Working through a binder for HycA, one step at a time

The target is HycA, the formate hydrogenlyase regulatory protein from Enterobacterales, and the binder is a minibinder of 69 residues. All structures and all effects on binding described here come from computation; none has been measured in the laboratory.

Target sequence: MSTINEVTSQADYIAAQRSRLSAQWQAYHRTLINGITHSKIIHNHELICGHNHDARFLLFDHFMIRIQLNDDFYSRDICYCINVATPDQAERLLPFAHATLDENGTIDGSVNNRDTQAVTEHYLMKISVIYQCLFNSMHDNHSAHKELEKIILNR
Starting binder sequence: GIYAEMNRQGVKFFYRGREYYFRAKDLKKKLEGDDSENGKIFRELLKEFLSEHDDEFFLSYLEYLVKNN

Predicted structure:
Amino acid sequence: MSTINEVTSQADYIAAQRSRLSAQWQAYHRTLINGITHSKIIHNHELICGHNHDARFLLFDHFMIRIQLNDDFYSRDICYCINVATPDQAERLLPFAHATLDENGTIDGSVNNRDTQAVTEHYLMKISVIYQCLFNSMHDNHSAHKELEKIILNR
Amino acid sequence: GIYAEMNRQGVKFFYRGREYYFRAKDLKKKLEGDDSENGKIFRELLKEFLSEHDDEFFLSYLEYLVKNN
């Protein structure tokens, strides 16, 4: 009897917390996509349509960026990934940044996941390393694909 | 299959190996029944995309582009 009640309570708690976190991810997802697509400060992003569970953008009509809640049973980790594969290779998504999402809808302990301006500015800070890498690779006449991979994997 | 990309400048469709681009400023006419071949193509691509995808954002952003252009 007490074991059955304990297991039932544990199951209810697990389901409730997963539902809360999922709802906060969905709110962030909507806010982020709205922020980027309406933004004057996020440059050279095209929304890749048809993805309700992650956010995908084509950067400079070339690099795919994917933003998702880490694919685990329960994870507060938002992963910012970039596909470093060339068109003739299998997709190779490398994480270049992370953020924490909590069940109350706070990003990195301070950003409200429903505040479009704050979420957009937070995103800009996360991707700034990508813009810097691409700029430097062109300036130094290096392969952008190799430089992205090098910087991301050597962190 | 069909897929789409979009931003403030417009909507791009990829269908059967071809790329179709529609500027945001032209979308209102195309949705309101533009009888040109370009307008008919747009509505066919839109119908195909919506039949294949359950995309929560696409229609609301398309409406935004129409309203703001």

The site on the target has three parts. One face of a helix offers R30, I33, N34, T37 and H38, and the loop after it adds S39 and K40. A strand contributes E46, L47 and I48, with L58 on a neighboring strand. The loop after E46–I48 supplies C49, G50 and N52.

The binder's first strand lies along the target's strand, where A4 and M6 form backbone-to-backbone hydrogen bonds with C49 and L47. Its second helix brings F49 to C49. The loop that follows places D54 and D55 by N52 and G50, and its third helix sets F57, F58, Y61 and Y64 against I33, C49, T37 and H38. Each step below tries one or more substitutions on the reference, meaning the best design so far.

Step 1 combines R8K, F49L and S60D. In the reference, R8, in the loop after strand 1, only grazes the target's T37, H38, S39 and K40. F49 rests on C49, and S60, on helix 3, has no steady partner. Variant R8K, F49L, S60D, scored against the target: a large predicted loss in affinity. The reference is unchanged. The model finds no dependable placement for this variant, so there are no new contacts to read. Leucine is smaller than phenylalanine and may cover C49 less well, but the three changes cannot be separated.

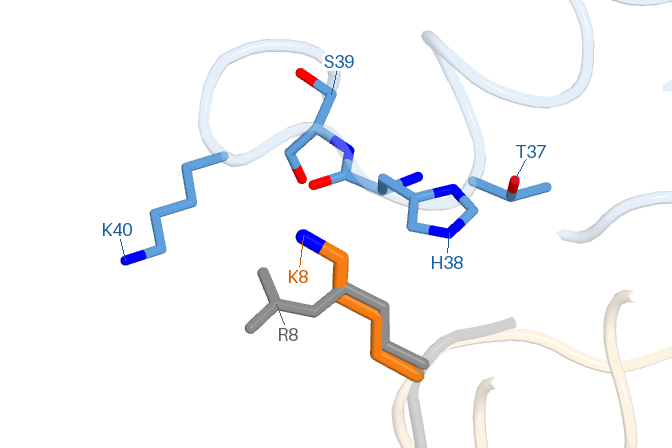
Close-up of R8K laid onto the earlier design's pose, near target residues T37, H38, S39 and K40, with the old side chain in gray, the new one in orange and the target in blue. These views use one predicted model apiece and draw its polar contacts as dashes; the text goes by what most predictions agree on, which may be fewer bonds.

Step 2 brings E5M, N7E and E56Y. On strand 1, E5 lies against I48 but close to the like-charged E46 and D61 of the target, while N7 sits against E46. E56, at the start of helix 3, has only slight contact with N52. E5M, N7E and E56Y together in the binder are expected to lower affinity for the target by a wide margin, and the reference stands. No trustworthy pose emerges. A plausible contributor is N7E, which puts a negative charge where its neighbor on the target, E46, is already negative.

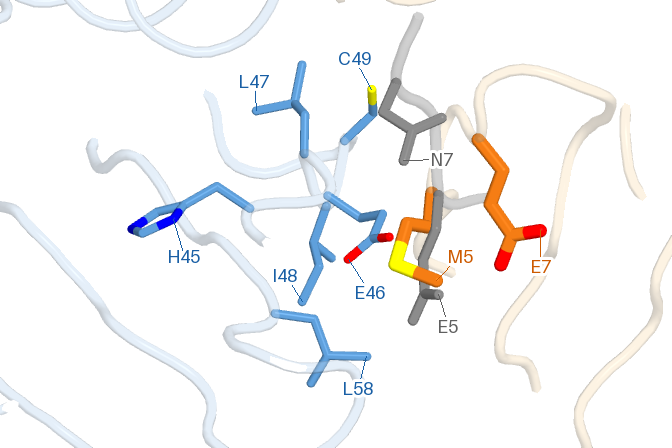
Close-up of E5M and N7E beside target residues H45, E46, L47, I48, C49 and L58.

Step 3 tests A4G, R8W and D54A. A4 touches C49 with its side chain as well as bonding through its backbone, R8 has its loose contacts around K40, and D54 makes a hydrogen bond to N52 from its own backbone. Think of A4G, R8W and D54A as a predicted downgrade to binding, of plain size; the reference is kept. W8 now lies against K40, and both backbone hydrogen bonds survive, at positions 4 and 54. What disappears is the contact between side chain 4 and C49, probably because glycine has no side chain to offer.

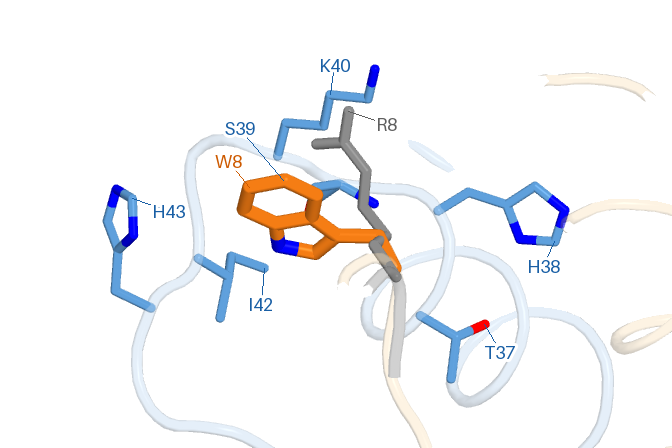
Close-up of R8W near target residues T37, H38, S39, K40, I42 and H43.

Step 4 substitutes F49M, E56Y and F58N. F49 and F58 approach C49 from two different helices, and E56 lightly meets N52. Variant F49M, E56Y, F58N, scored against the target: a large predicted loss in affinity. The reference does not move. The variant's pose is too uncertain to interpret. F58N may be costly because it swaps a large oily ring for a small polar group, though its two companions could also contribute.

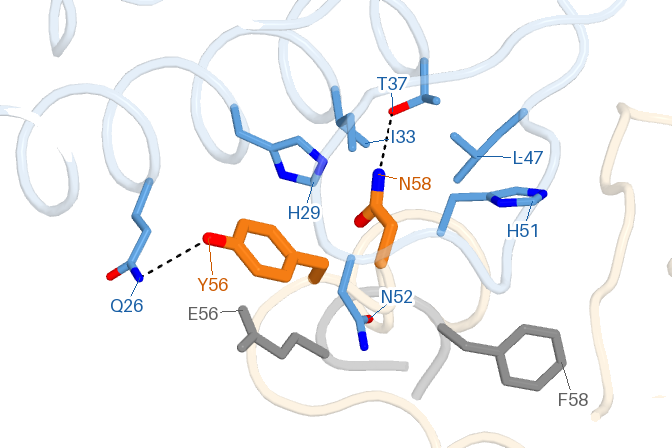
Close-up of E56Y and F58N near target residues Q26, H29, I33, T37, L47, H51 and N52.

Step 5 places valine at two positions that meet C49: A4V on strand 1 and F49V on helix 2. A4V and F49V in the binder are expected to lower affinity for the target, again by a large amount, so the reference carries on. The model gives no reliable arrangement. One substitution adds bulk and the other removes it, so a change in fit around C49 is a reasonable guess, but nothing here shows which matters more.

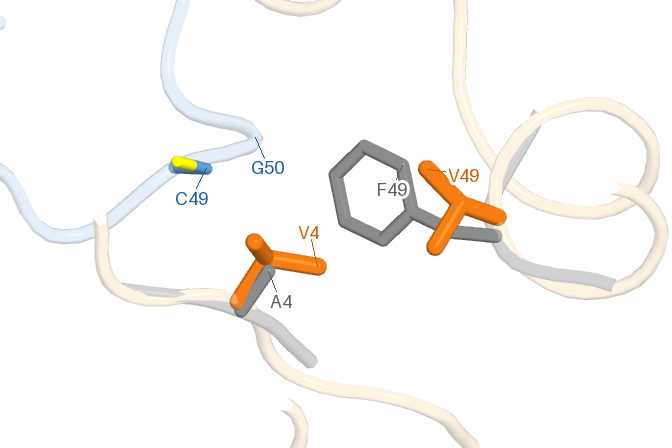
Close-up of A4V and F49V laid onto the earlier design's pose, near target residues C49 and G50.

Step 6 changes M6F, F57M and Y61G. M6 covers L47 and C49 and pairs with L47 through its backbone. F57 sits on I33. Y61 lies over T37 and H38, and its side chain hydrogen-bonds to the backbone of T37. Think of M6F, F57M and Y61G as a predicted downgrade to binding, and a large one. The reference remains. No pose can be trusted, but glycine at 61 cannot supply the ring or the hydroxyl that tyrosine used, which probably accounts for part of the loss.

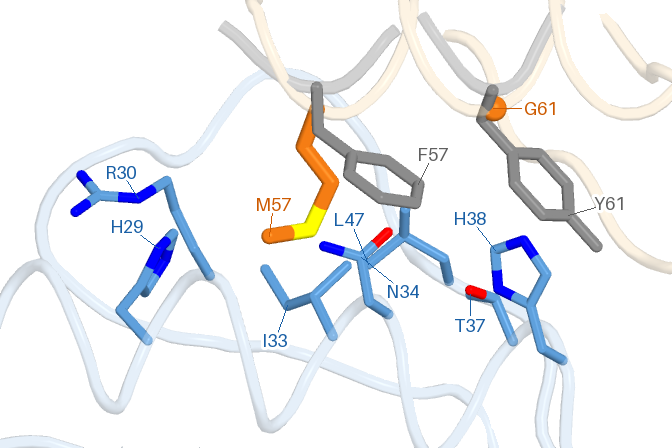
Close-up of F57M and Y61G laid onto the earlier design's pose, near target residues H29, R30, I33, N34, T37, H38 and L47.

Step 7 pairs N7Q and D54N with F57L. In the reference, N7 touches E46, the backbone of D54 bonds to N52, and F57 covers I33. Variant N7Q, D54N, F57L, scored against the target: a large predicted loss in affinity. The reference holds. The binding arrangement is again unresolved. These are fairly conservative swaps, and without contacts to compare, the cause stays open.

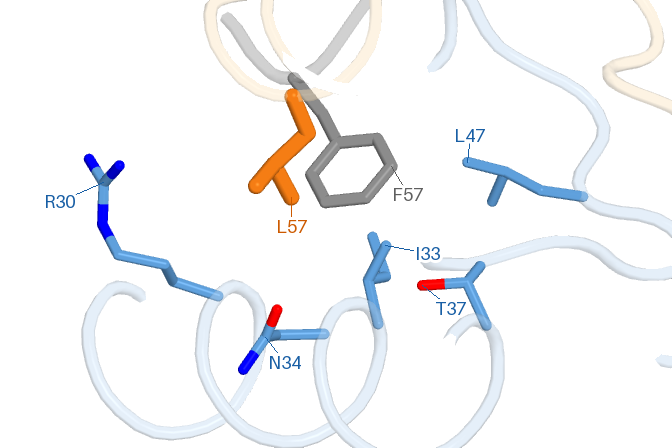
Close-up of F57L near target residues R30, I33, N34, T37 and L47.

Step 8 returns to strand 1 with A4D and M6Y, at the two residues whose backbones pair with C49 and L47 and whose side chains cover them. A4D and M6Y in the binder are expected to lower affinity for the target greatly, leaving the reference as it was. The model settles on no clear placement. Aspartate puts a charge where a small nonpolar group met C49, which is a likely problem, although M6Y may share the blame.

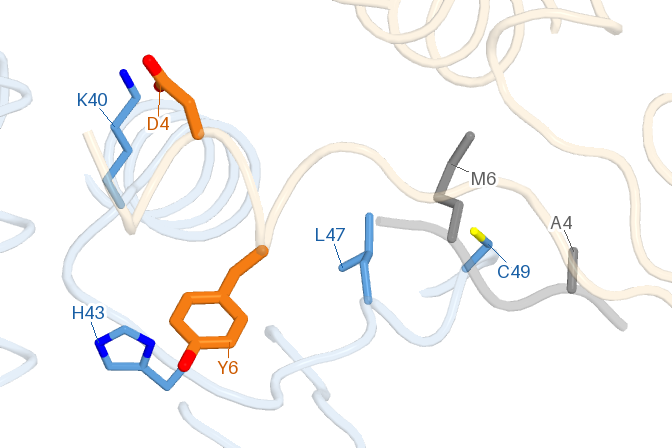
Close-up of M6Y and A4D laid onto the earlier design's pose, near target residues K40, H43, L47 and C49.

Step 9 makes E5I, S51E and H53Y. E5 is still the acid lying on I48 near E46 and D61. On helix 2, S51 has no steady contact and H53 only brushes G50. Think of E5I, S51E and H53Y as a predicted upgrade to binding, of plain size. This variant becomes the reference. I5 lies against both E46 and I48, Y53 now rests on G50, and E51 still touches nothing. Removing a negative charge from beside E46 and D61 probably helps, but the substitutions were not tested apart.

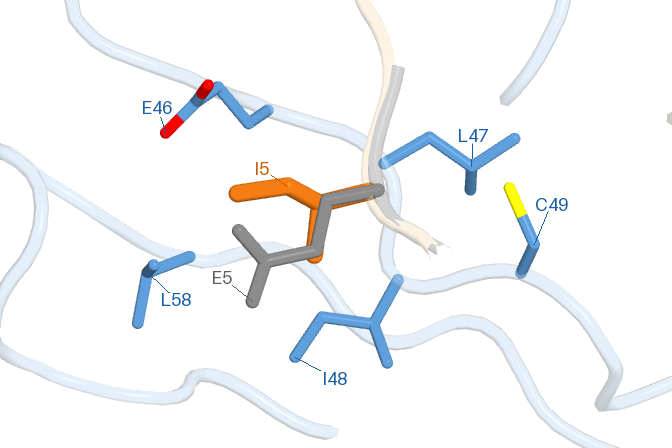
Close-up of E5I near target residues E46, L47, I48, C49 and L58.

Step 10 starts from that design and applies I5K, R8Y and F49R. I5 covers E46 and I48, R8 lies against the like-charged K40, and F49 rests on C49. Variant I5K, R8Y, F49R, scored against the target: a large predicted loss in affinity. The step 9 design stays the reference. K5 reaches I48 and L58, Y8 gains a backbone pairing with T37, and the binder's K12 forms a salt bridge with E46. Against that, R49 makes only slight contact with C49 and G50, and Y53 and D55 no longer rest on G50. The loosened contact around this loop may outweigh the gains.

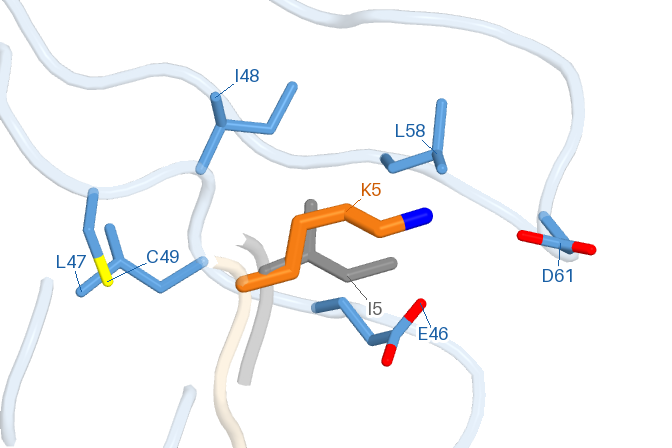
Close-up of I5K near target residues E46, L47, I48, C49, L58 and D61.

Step 11 has G1S, at the very start of the chain, and S60D on helix 3. Neither old residue has a steady contact with the target. G1S and S60D in the binder are expected to raise affinity for the target, by a plain amount, and the pair is carried forward in a new reference. D60 forms a salt bridge with R30, E56 forms another, and F57 now also meets H29. S1 still touches nothing, so the opposite charges of D60 and R30 are the likelier source of the gain, though the two substitutions came together.

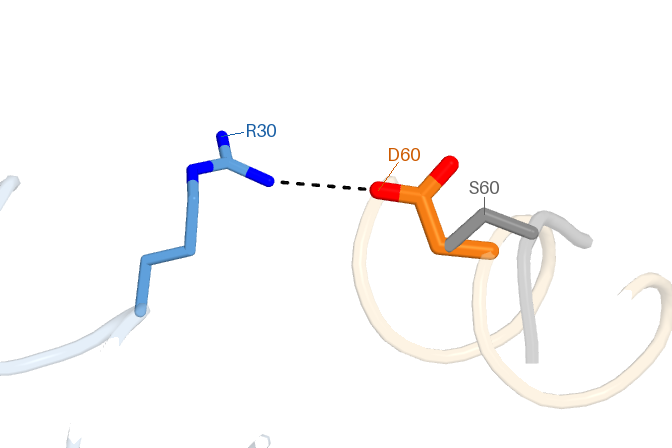
Close-up of S60D near target residue R30.

Step 12 tries R8Y, E56M and F57A. In the new reference, the side chain of R8 hydrogen-bonds to the backbone of H38 and lies along K40, E56 holds its salt bridge with R30, and F57 covers H29, R30 and I33. Think of R8Y, E56M and F57A as a predicted downgrade to binding, a large one. The step 11 design remains the reference. Y8 loses steady contact, M56 only skims N52, and A57 keeps I33 alone, while F49 adds G50. Methionine has no charge to pair with R30, which probably explains some of the loss.

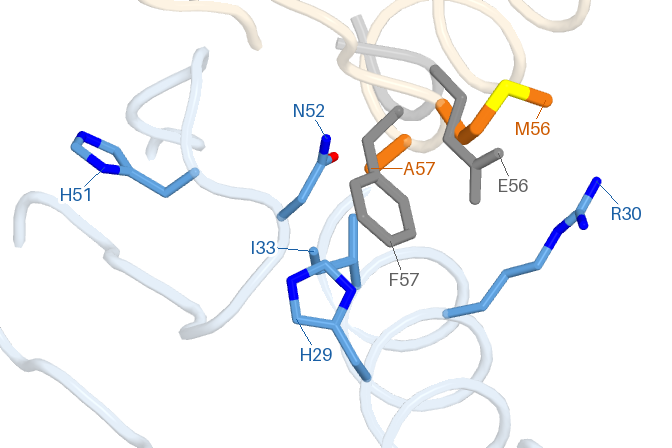
Close-up of F57A and E56M near target residues H29, R30, I33, H51 and N52.

Step 13 sets R8K beside R16E and K40V, the last being the binder's own K40, on helix 2. R8 has the contacts just described, and the other two residues do not touch the target. Variant R8K, R16E, K40V, scored against the target: a plain predicted loss in affinity. The reference is retained. K8 lies against H38, and its side chain hydrogen-bonds to the backbone of S39 instead of H38. E16 and V40 stay clear of the target. The contacts do not settle why this variant falls behind.

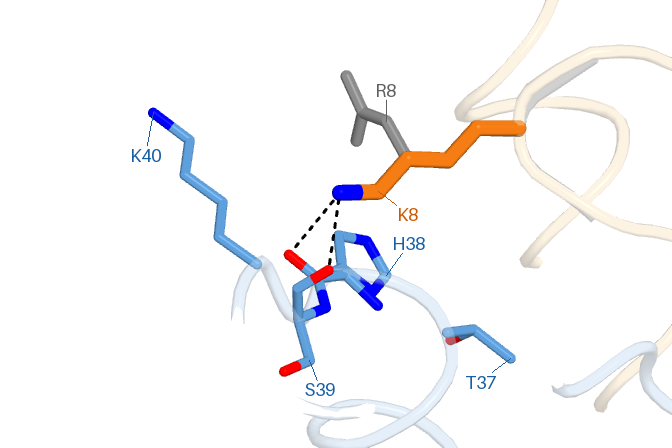
Close-up of R8K as modelled in step 13, near target residues T37, H38, S39 and K40.

Step 14 keeps R8K but joins it to E56Q. R8 bonds to the backbone of H38 and lies along K40, and E56 pairs with R30. R8K and E56Q in the binder are expected to lower affinity for the target, by a plain amount, so the reference is not replaced. K8 makes the same contacts as in step 13. Q56 has no steady contact, and the D60 salt bridge with R30 goes too. Glutamine is neutral, so losing the charge pairing with R30 is the likely cost.

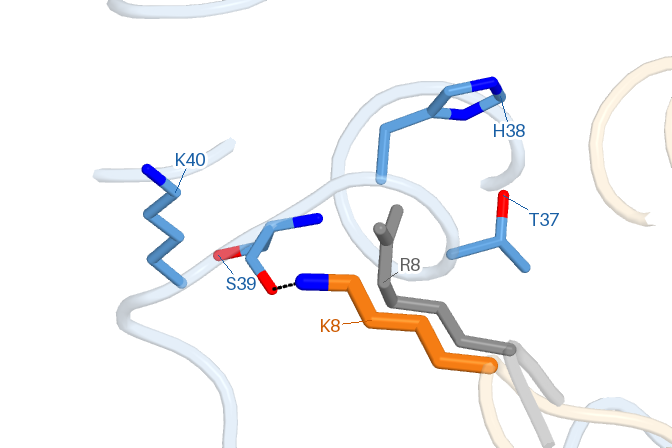
Close-up of R8K as modelled in step 14, near target residues T37, H38, S39 and K40.

Step 15 groups R8K with D35S, in a loop away from the target, and F49L. F49 still rests on C49, and R8 contacts H38 and K40. Think of R8K, D35S and F49L as a predicted downgrade to binding, and a large one; the reference survives. K8 again meets H38 and the backbone of S39, and S35 touches nothing. L49 has no steady contact, and Y61 comes away from H38. The smaller leucine probably fails to reach C49 as the phenylalanine did.

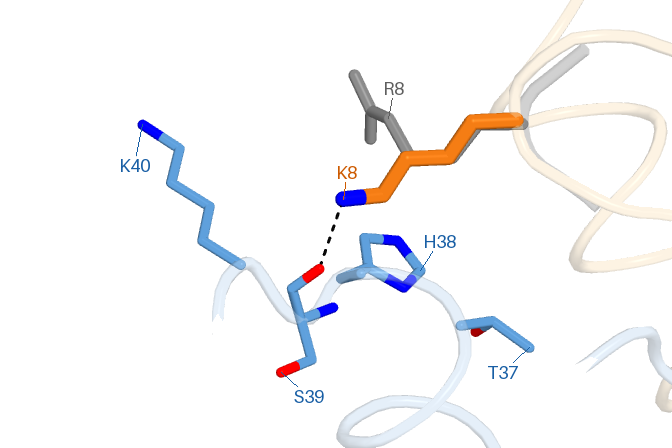
Close-up of R8K as modelled in step 15, near target residues T37, H38, S39 and K40.

Step 16 unites R8K with F49E and F57A. R8 contacts H38 and K40, F49 covers C49, and F57 covers H29, R30 and I33. Variant R8K, F49E, F57A, scored against the target: a plain predicted gain in affinity. It becomes the reference. The side chain of K8 bonds to the backbone of S39, E49 has only light contact with C49 and G50, and A57 keeps I33. N7 gains a hydrogen bond to E46, D60 one to N34, and the backbone of Y53 one to N52. There are losses as well: I5 leaves I48, D55 no longer rests on G50, and Y61 gives up its bond to the backbone of T37. The added polar contacts may tip the balance, but no single substitution can be credited.

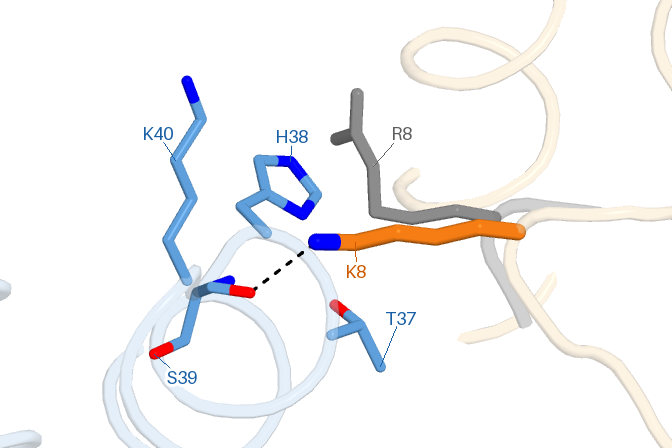
Close-up of R8K as modelled in step 16, near target residues T37, H38, S39 and K40.

Step 17 applies I5L, E49K and D55E to this design. I5 lies against E46, E49 lightly meets C49 and G50, and the side chain of D55 hydrogen-bonds to the backbone of G50. I5L, E49K and D55E in the binder are expected to lower affinity for the target by a large amount, and the step 16 design stays the reference. L5 reaches E46 and I48, and E55 keeps the bond to G50 while touching C49 as well. K49 has the same light contacts as before, but the backbone bond from Y53 to N52 is gone. That one loss seems too small to explain the size of the drop.

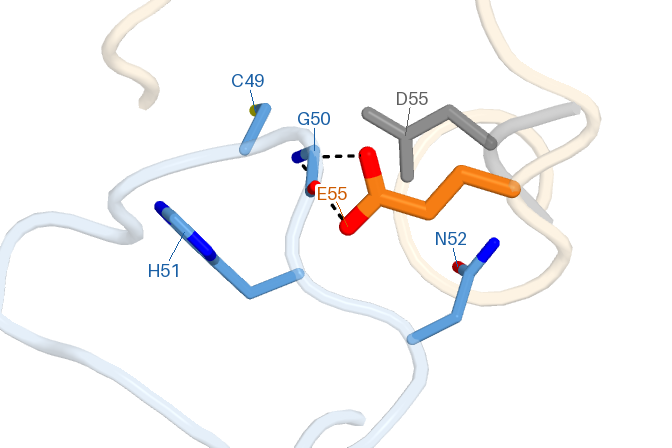
Close-up of D55E near target residues C49, G50, H51 and N52.

Step 18 changes E56Q and D60L, the two acids that both form salt bridges with R30. D60 also hydrogen-bonds to N34 and lies against it. Think of E56Q and D60L as a predicted downgrade to binding, a large one, with the reference left in place. The model offers no firm pose. Both negative charges facing R30 are removed at once, which is the probable reason.

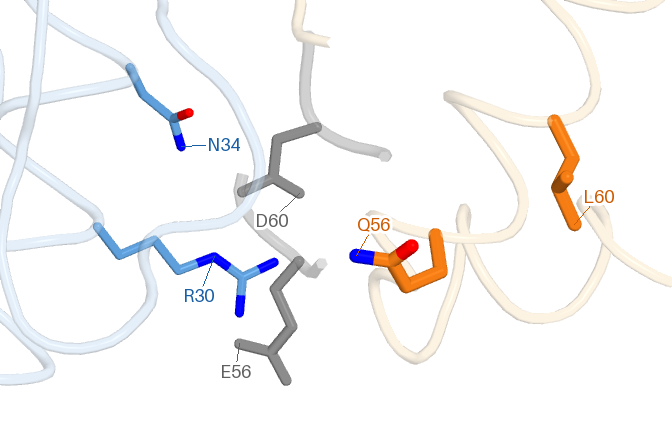
Close-up of E56Q and D60L laid onto the earlier design's pose, near target residues R30 and N34.

Step 19 takes N7T, E56Q and Y64F. N7 hydrogen-bonds to E46, E56 pairs with R30, and Y64, on helix 3, lies over H38. Variant N7T, E56Q, Y64F, scored against the target: a large predicted loss in affinity. The reference is unchanged. T7 still touches E46 but without the hydrogen bond, Q56 only grazes R30 and N52, and F64 still covers H38. K8 gains a hydrogen bond to the backbone of I42. Lost polar and charged contacts at 7 and 56 are the likely cause, since position 64 keeps its contact.

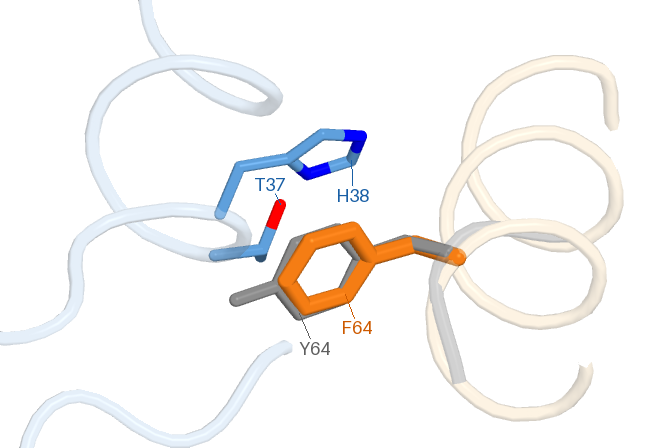
Close-up of Y64F near target residues T37 and H38.

The best design overall is the one from step 16, predicted to bind far better than the starting binder. It differs from the start by G1S, E5I, R8K, F49E, S51E, H53Y, F57A and S60D.

Final binder sequence: SIYAIMNKQGVKFFYRGREYYFRAKDLKKKLEGDDSENGKIFRELLKEELEEYDDEAFLDYLEYLVKNN

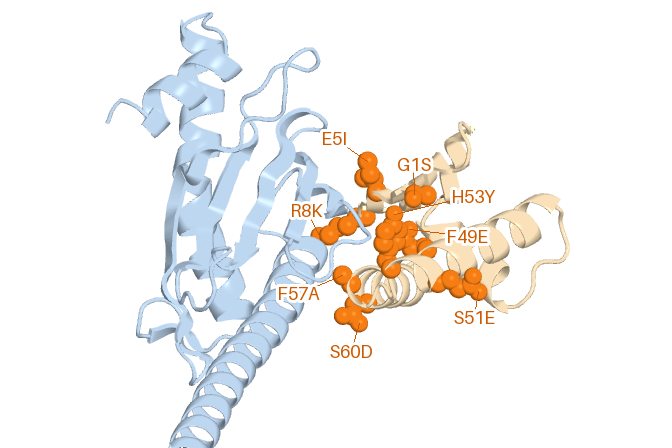
The whole final complex, with the target in pale blue, the binder in pale orange and the side chains that differ from the start as orange spheres.

What, then, does this target want from a binder? The predictions favor a first strand that pairs with L47 and C49 through the backbones of M6 and A4. Small alanine at 4 and flexible methionine at 6 are best left alone: glycine, valine and aspartate at 4, and phenylalanine and tyrosine at 6, all appear in losing variants. Position 5 favors isoleucine over the original acid, yet methionine, lysine and leucine all came with losses, so being oily is not enough by itself. At 7, asparagine suits E46, and glutamate, glutamine and threonine did not help.

Facing R30, the predictions favor acids at 56 and 60. Every variant that replaced E56 lost, though always in company. D60 helped only in some settings, since S60D also appears in the failed first step. F58, Y61 and Y64 look worth keeping as aromatic cover for C49, T37 and H38, and D55 for its bond to the backbone of G50.

Positions 8, 49 and 57 depend on their surroundings. Lysine at 8 lost in four combinations and gained in one, and alanine at 57 lost once and gained once. At 49, glutamate was in a gaining variant, while leucine, methionine, valine, arginine and lysine were all in losing ones. Changes at these three are best tested together, and one at a time as well, because none of their effects has been isolated.